A phenylalanine ends the target chain, on a strand within a site that also takes in a helix bearing both acidic and hydrophobic side chains. The target was a DUF4440 domain-containing protein from Strongyloidea, and the binder was a nanobody. All structures and shifts in binding described here were computed, and none was measured.

Target sequence: MSSSEDAKSILKPILDEYSKALDDGDCDKAAEFYHPDSVLITTGRRCVYGRDEIKKELMEFDEIMGKTTTELSEEHYRMTGDYVIFSADFETTTENVGVIRGAFTQIWKKFGEKYLIIHDMF

Starting nanobody: QVQLQESGGGLVQAGGSLRLSCAASGSISRINAMGWYRQAPGKQREFVAISFQSIENYAGSVKGRFTISRDNAKNTVYLQMNSLEPEDTAVYYCNVFDDFEFYWGQGTQVTVSA

Folding the sequences together gives this model.
């Protein structure tokens, strides 16, 4: 198993790009980080399957929240084989609905030279 | 098209409580979010509270005093307003997000006397 520092060095640059796309409301770009067969699980037990439906969910969040700025804390990275498990607390300052706080866990998997989200829960 | 009917506003003394209601009707697809905004005379409309998915969030000025809730069977959102202050005086608007469209109610007046 790779160390937590090795996992972070691999995933953090990718996470930063993904997070910027979300904050910019660039849902086309943000959706590209999801595997075609990925799932998004939201609190309240909603499960969304597939990149296209996940993109629709991201678009809805963007419409509701408006422009956002997100800060992460309590970042934890764990790597096993081709998988990186990432969890963090978030604080998202939104244009429309105040400051939202929560936690999330993502599972990223390597496909060739790229890592893609296969499971996203928050 | 979704139509919104707010109720529950009125005049109350400082420290008192009110409960606002907003019922959505019409051509409803699936409501993603329901919330409350307010506008005091001469000020811009400001966020009060929202419920979307499992998330409930509040403006800092009302957190701890106001509670949002929903009855999904009735497509109705509520705002329980406790410990009211004169600064809470405003027209309160219901806002609903359904299938990428925002709908607004006509507003209900809340007046808090000192």
């Amino acid at each position: 198993m790779s160390s937590s520092e090795d996992a972070k060095s691999i995933l953090k640059p990718i996470l930063d790009e993904y997070s910027k796309a979300l904050d910019d409301g660039d849902c086309d770009k943000a959706a590209e980080f999801y595997h075609p067969d990925s799932v998004l699980i939201t609190t309240g037990r909603r499960c969304v399957y597939g990149r296209d439906e996940i993109k629709k969910e991201l678009m809805e969040f963007d419409e509701i929240m408006g422009k956002t700025t997100t800060e992460l804390s309590e970042e934890h990275y764990r790597m096993t084989g081709d998988y990186v498990i990432f969890s963090a607390d978030f604080e998202t300052t939104t244009e429309n609905v105040g400051v939202i706080r929560g936690a999330f866990t993502q599972i990223w998997k390597k496909f060739g030279e790229k890592y893609l989200i296969i499971h996203d829960m928050f | 098209q979704v139509q919104l009917q707010e109720s529950g506003g009125g005049l109350v003394q400082a420290g008192g409580s009110l409960r606002l209601s907003c019922a959505a009707s019409g051509s409803i697809s699936r409501i993603n979010a329901m919330g409350w905004y307010r506008q005091a005379p001469g000020k811009q409309r400001e966020f009060v509270a929202i419920s979307f998915q499992s998330i409930e969030n509040y403006a800092g000025s009302v957190k701890g005093r106001f509670t949002i809730s929903r009855d999904n069977a009735k497509n109705t959102v509520y705002l329980q307003m406790n410990s009211l202050e004169p600064e809470d005086t405003a027209v309160y608007y219901c806002n609903v997000f359904d299938d990428f469209e925002f709908y607004w109610g006509q507003g209900t007046q809340v007046t808090v006397s000192a």

Residues were numbered sequentially along each chain, without an antibody scheme. Every change was made to the binder, and each mutant was compared with the current lead, initially the starting nanobody.

Under F100→I, the interface was predicted to become much weaker. The CDR3 phenylalanine had rested against K56, M59 and E60 of the target helix, and without it the binder could not be placed reliably. A broad ring probably covered this surface better than a branched chain could.

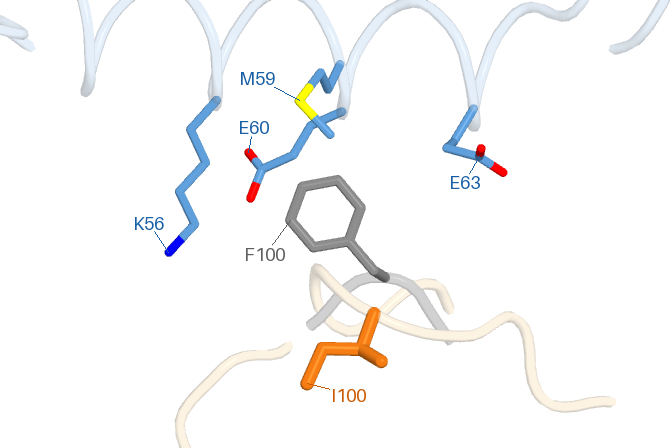
F100→I overlaid on the earlier pose near target K56, M59, E60 and E63, with the old side chain gray, the new one orange and target residues blue. These views use one predicted model apiece and draw its polar contacts as dashes; the description keeps to bonds found in a majority of the models.

With S54→M/N57→L/F100→E, the nanobody was a far looser predicted partner. No dependable complex emerged. In CDR2, S54 had hydrogen-bonded to the backbone of target T43, and N57 to that of target V97 and V99. Their replacements lacked those polar groups, while CDR3 lost its F100 ring, so no single change could be blamed.

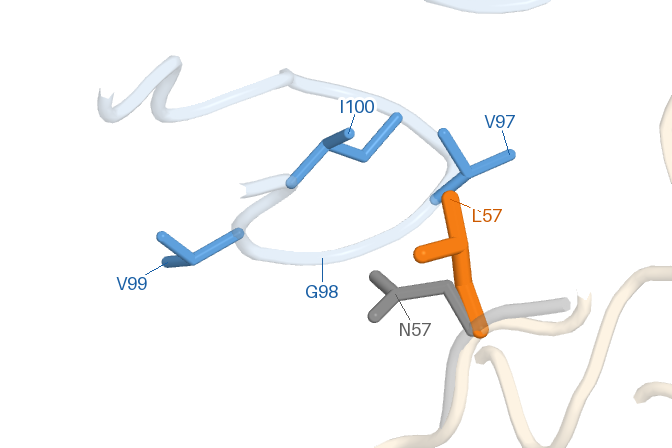
N57→L overlaid on the earlier pose beside target V97, G98, V99 and I100.

Computationally, the binder carrying Q53→A bound far more favorably and became the current lead. The CDR2 glutamine had hydrogen-bonded to target T42 and E57 and touched F61. Alanine gave up those bonds but nestled against target T42, F61 and F122, and its backbone bonded to target R45. Neighboring binder S54 gained a bond to the backbone of target F122. The smaller side chain apparently let the loop settle closer to the strands.

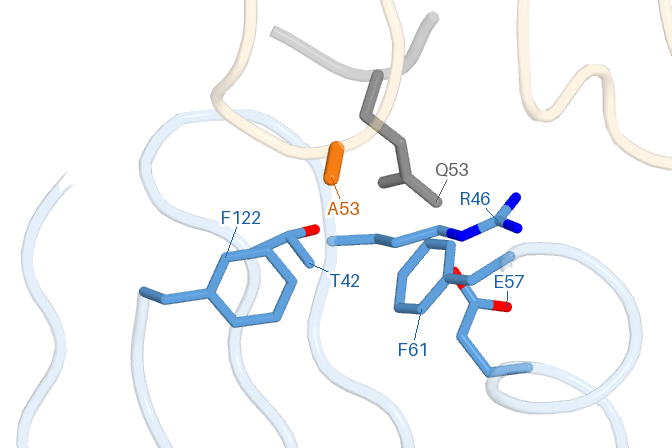
Q53→A among target T42, R46, E57, F61 and F122.

Bearing N32→A, the binder was expected to bind much less strongly. The CDR1 asparagine had hydrogen-bonded to target E60 and leaned on E60 and I64, whereas alanine kept no stable contact. Binder R30 also lost its salt bridge to target E57, suggesting that in this background the loop shifted.

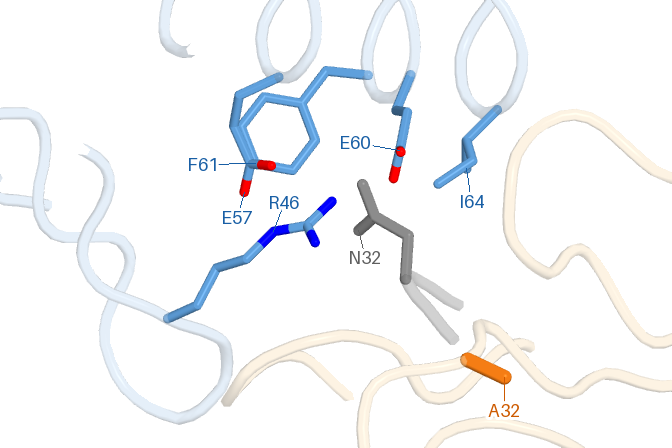
N32→A with target R46, E57, E60, F61 and I64.

In the S54→N mutant, the modelled hold on the target was essentially unchanged, and the change was not kept. Asparagine preserved the bond to the backbone of target F122, added one to that of T43 and touched T42. Binder I55 lost contact with target F90, possibly offsetting the gain.

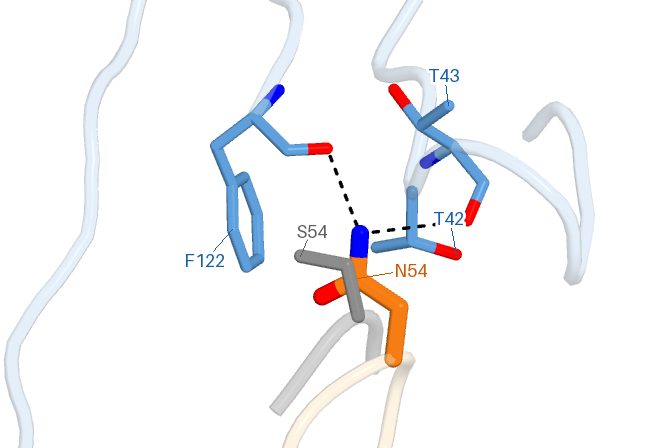
S54→N beside target T42, T43 and F122.

F100→G weakened the predicted interface. Where the ring had covered target K56, M59 and E60, glycine only grazed E60 and E63, again suggesting that this stretch of helix rewarded a broad ring.

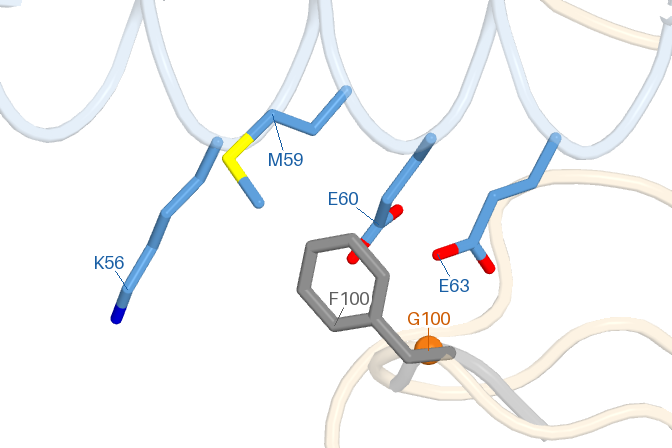
F100→G facing target K56, M59, E60 and E63.

Introducing I31→M/N32→F/F102→Q gave the target a much looser computed partner. Binder F32 lay against target E57, E60, F61 and I64 but gave up the hydrogen bond to E60. Binder positions 31 and 102 lost their faint contacts, and F97 came away from target E60 and E63. The new ring may have crowded CDR3, although its effect was not isolated.

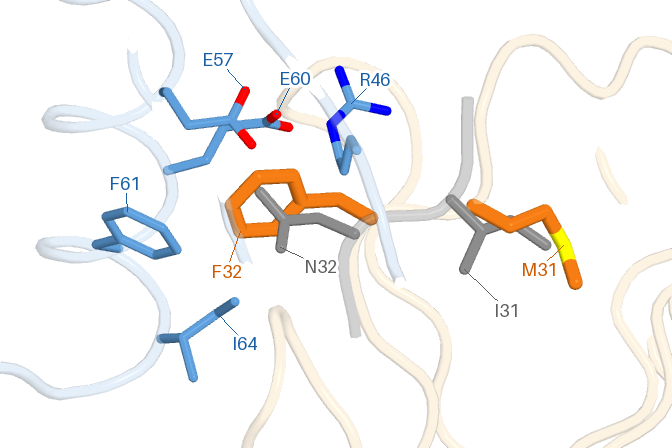
N32→F and I31→M near target R46, E57, E60, F61 and I64.

In the calculations, A53→W/I55→V/F100→L compared very unfavorably with the current lead. Tryptophan retained alanine's contacts, but valine no longer reached target F90 and leucine no longer reached target K56. The bond from binder S54 to the target F122 backbone also disappeared. Any of these losses could have contributed.

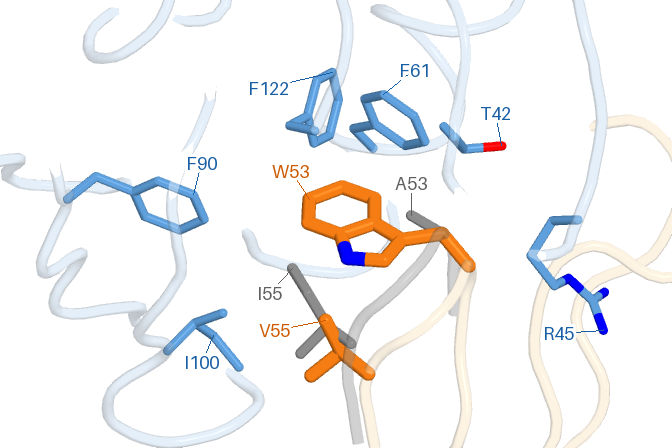
A53→W and I55→V with target T42, R45, F61, F90, I100 and F122.

Carrying N32→S/S54→N/N57→Y, the binder was predicted to bind far more weakly. Its position on the target was uncertain. Because S54→N alone had been tolerated, the likelier causes were the removal of N32, which had bonded to target E60, and of N57, which had bonded to the target backbone at V97 and V99.

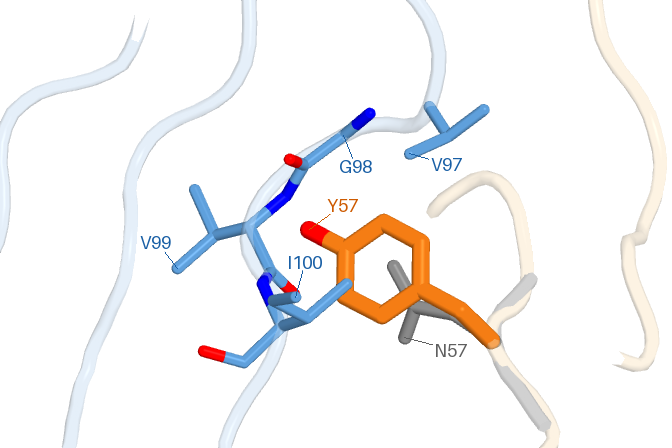
N57→Y overlaid on the earlier pose beside target V97, G98, V99 and I100.

In the F97→A mutant, the computed grip was much weaker. This CDR3 ring had spanned target E60, E63 and I64, while alanine merely brushed I64. New contacts elsewhere, including a hydrogen bond from binder N32 to target R46, evidently did not make up for the uncovered helix.

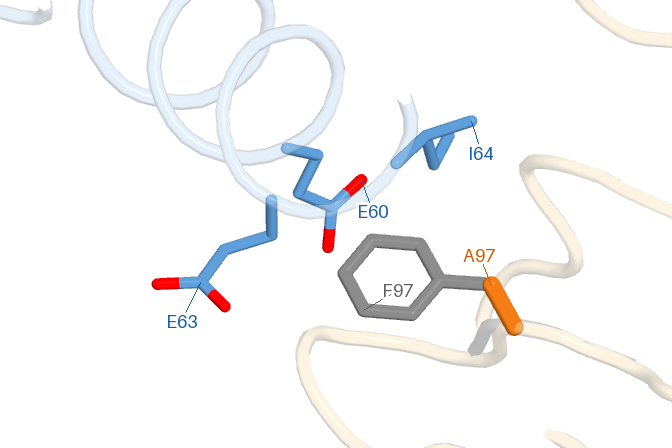
F97→A opposite target E60, E63 and I64.

Under F52→L, the modelled interface became far weaker. Leucine met the same target residues as the CDR2 phenylalanine, namely F61, I64 and M65, so the contacts did not explain the result. This hydrophobic patch may have suited the area and flatness of an aromatic ring.

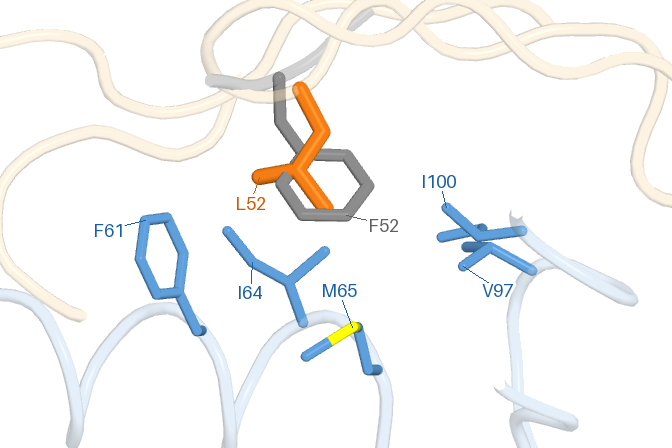
F52→L among target F61, I64, M65, V97 and I100.

N57→G made the nanobody a much looser partner in the prediction. Both hydrogen bonds to the target backbone, at V97 and V99, gave way to glancing contact. Binder F52, A53 and S54 also lost their contacts with target I64, F61 and T43, respectively, implying that the asparagine helped anchor the rest of CDR2.

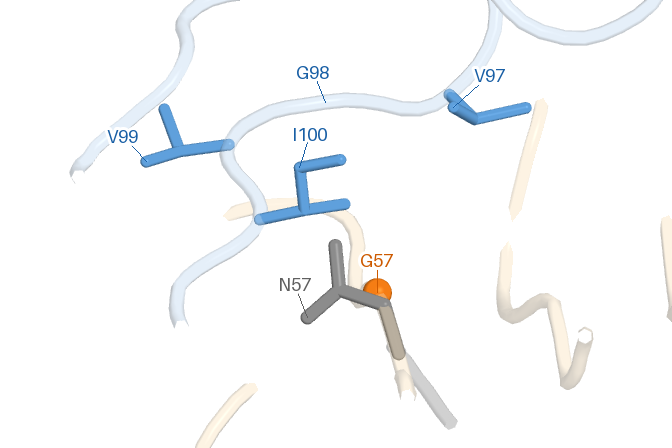
N57→G alongside target V97, G98, V99 and I100.

Computationally, F97→I/D99→G/F102→I bound far less favorably than the current lead. No trustworthy arrangement was found. These CDR3 changes removed the F97 ring from the target helix, the D99 salt bridge to target K56 and the marginal F102 ring, and their effects could not be separated.

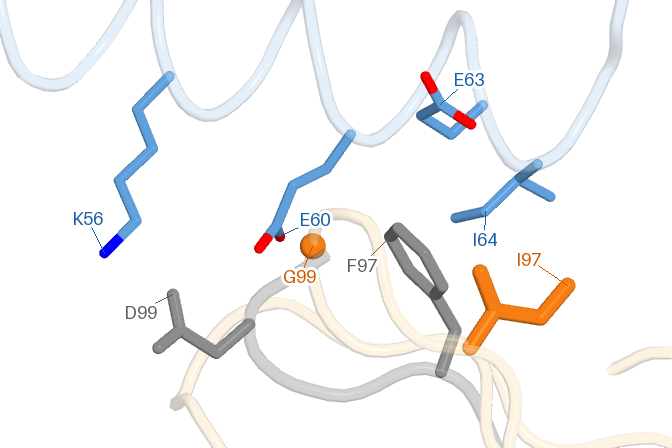
F97→I and D99→G overlaid on the earlier pose near target K56, E60, E63 and I64.

Bearing F97→K, the binder was expected to bind less strongly. Lysine formed salt bridges with target E60 and E63 but lacked the ring's contact with I64. Charge pairing seemed to replace only part of the hydrophobic packing, since the setback was smaller than with alanine.

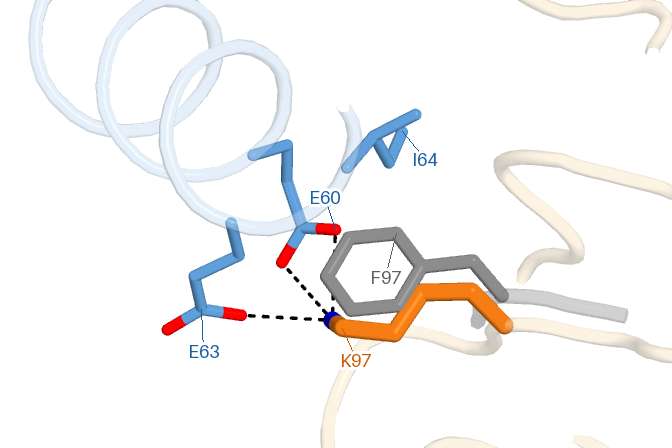
F97→K facing target E60, E63 and I64.

In the S54→L mutant, the predicted hold was weaker. Leucine lay against target G44 and R45 instead of T43, and the hydrogen bond to the F122 backbone was gone. Together with the tolerance of asparagine, this suggested that the exposed target backbone preferred a polar neighbor.

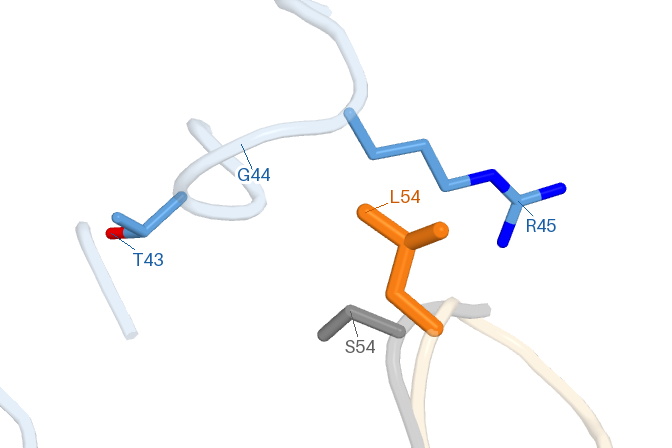
S54→L near target T43, G44 and R45, with the old binder overlaid on the new pose.

Under A53→N, the computed interface became much weaker. The binder backbone still bonded to target R45, but asparagine lost alanine's close fit against target T42, F61 and F122. Like the original glutamine, this larger, polar side chain seemed ill suited to a space bordered by aromatic rings.

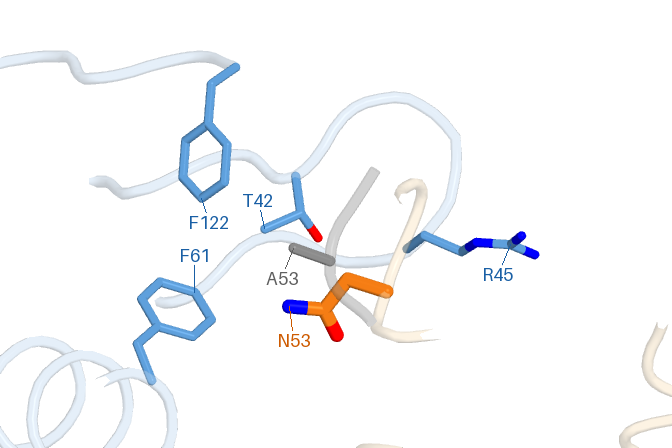
A53→N among target T42, R45, F61 and F122.

With I31→W, the target was expected to find the nanobody a looser partner. The CDR1 isoleucine had only skimmed target R46, and the tryptophan's backbone added a hydrogen bond to target R45. However, binder R30 rearranged its contacts and N32 left target I64, so the bulk may have displaced the loop.

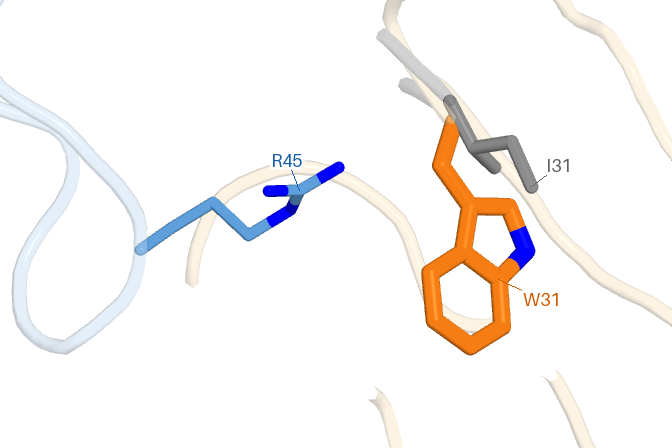
I31→W next to target R45.

In the calculations, N32→A/S54→N/F102→H bound more favorably and became the current lead. Binder N54 bonded to the backbone of target T43 and F122 and rested against T42 and F122. Binder A32 stayed in touch with target E60, H102 made no lasting contact, and F52 regained target I100. Alone, N32→A had been very harmful and S54→N neutral, while F102→H was never tested singly. The gain therefore belonged to the combination, and the contacts did not fully explain it.

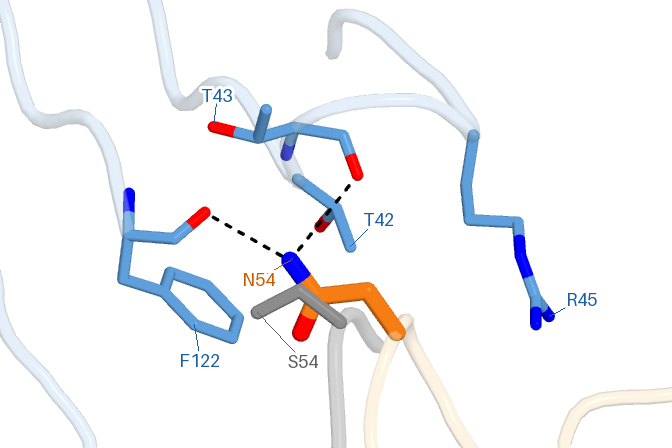
S54→N beside target T42, T43, R45 and F122.

Bearing R30→P/A53→P/F97→L, the binder was predicted to bind far less strongly than the current lead. The complex could not be modelled with confidence. Binder R30 had formed salt bridges with target E57 and E60, the A53 backbone had bonded to target R45, and F97 had covered the helix. Proline restricts the backbone and lacks an amide hydrogen, so it may have disturbed either loop, but the lost ring was also a plausible cause.

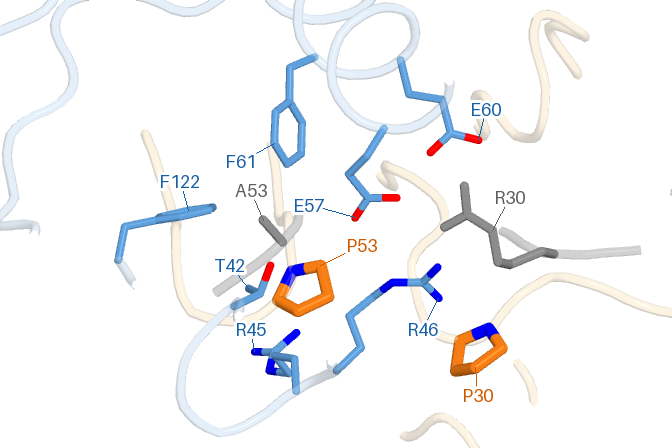
A53→P and R30→P overlaid on the earlier pose near target T42, R45, R46, E57, E60, F61 and F122.

The best design overall carried N32→A/Q53→A/S54→N/F102→H. It was predicted to bind far more favorably than the starting nanobody, and its interface was modelled with confidence.

Final nanobody: QVQLQESGGGLVQAGGSLRLSCAASGSISRIAAMGWYRQAPGKQREFVAISFANIENYAGSVKGRFTISRDNAKNTVYLQMNSLEPEDTAVYYCNVFDDFEHYWGQGTQVTVSA

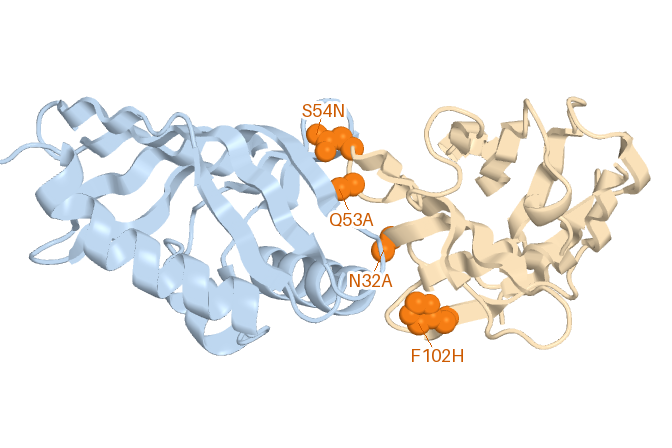
The final complex, with the target pale blue, the binder pale orange and the side chains that differ from the start shown as orange spheres.

Taken together, the predictions favored aromatic cover for the target helix: binder F52 against target F61, I64 and M65, binder F97 across target E60, E63 and I64, and binder F100 on target M59 and E60. Every mutant that replaced one of these rings fared worse, even when it formed new salt bridges. In CDR2, the models preferred a small, nonpolar alanine at position 53, next to target F61 and F122. They also preferred compact polar side chains that could bond to the target backbone, namely serine or asparagine at position 54 and asparagine at position 57. Binder position 32 depended on context, since alanine was disfavored alone but accepted in combination. The calculations argued against amide side chains at binder position 53, leucine at 54, tryptophan at 31 and any loss of the N57 side chain.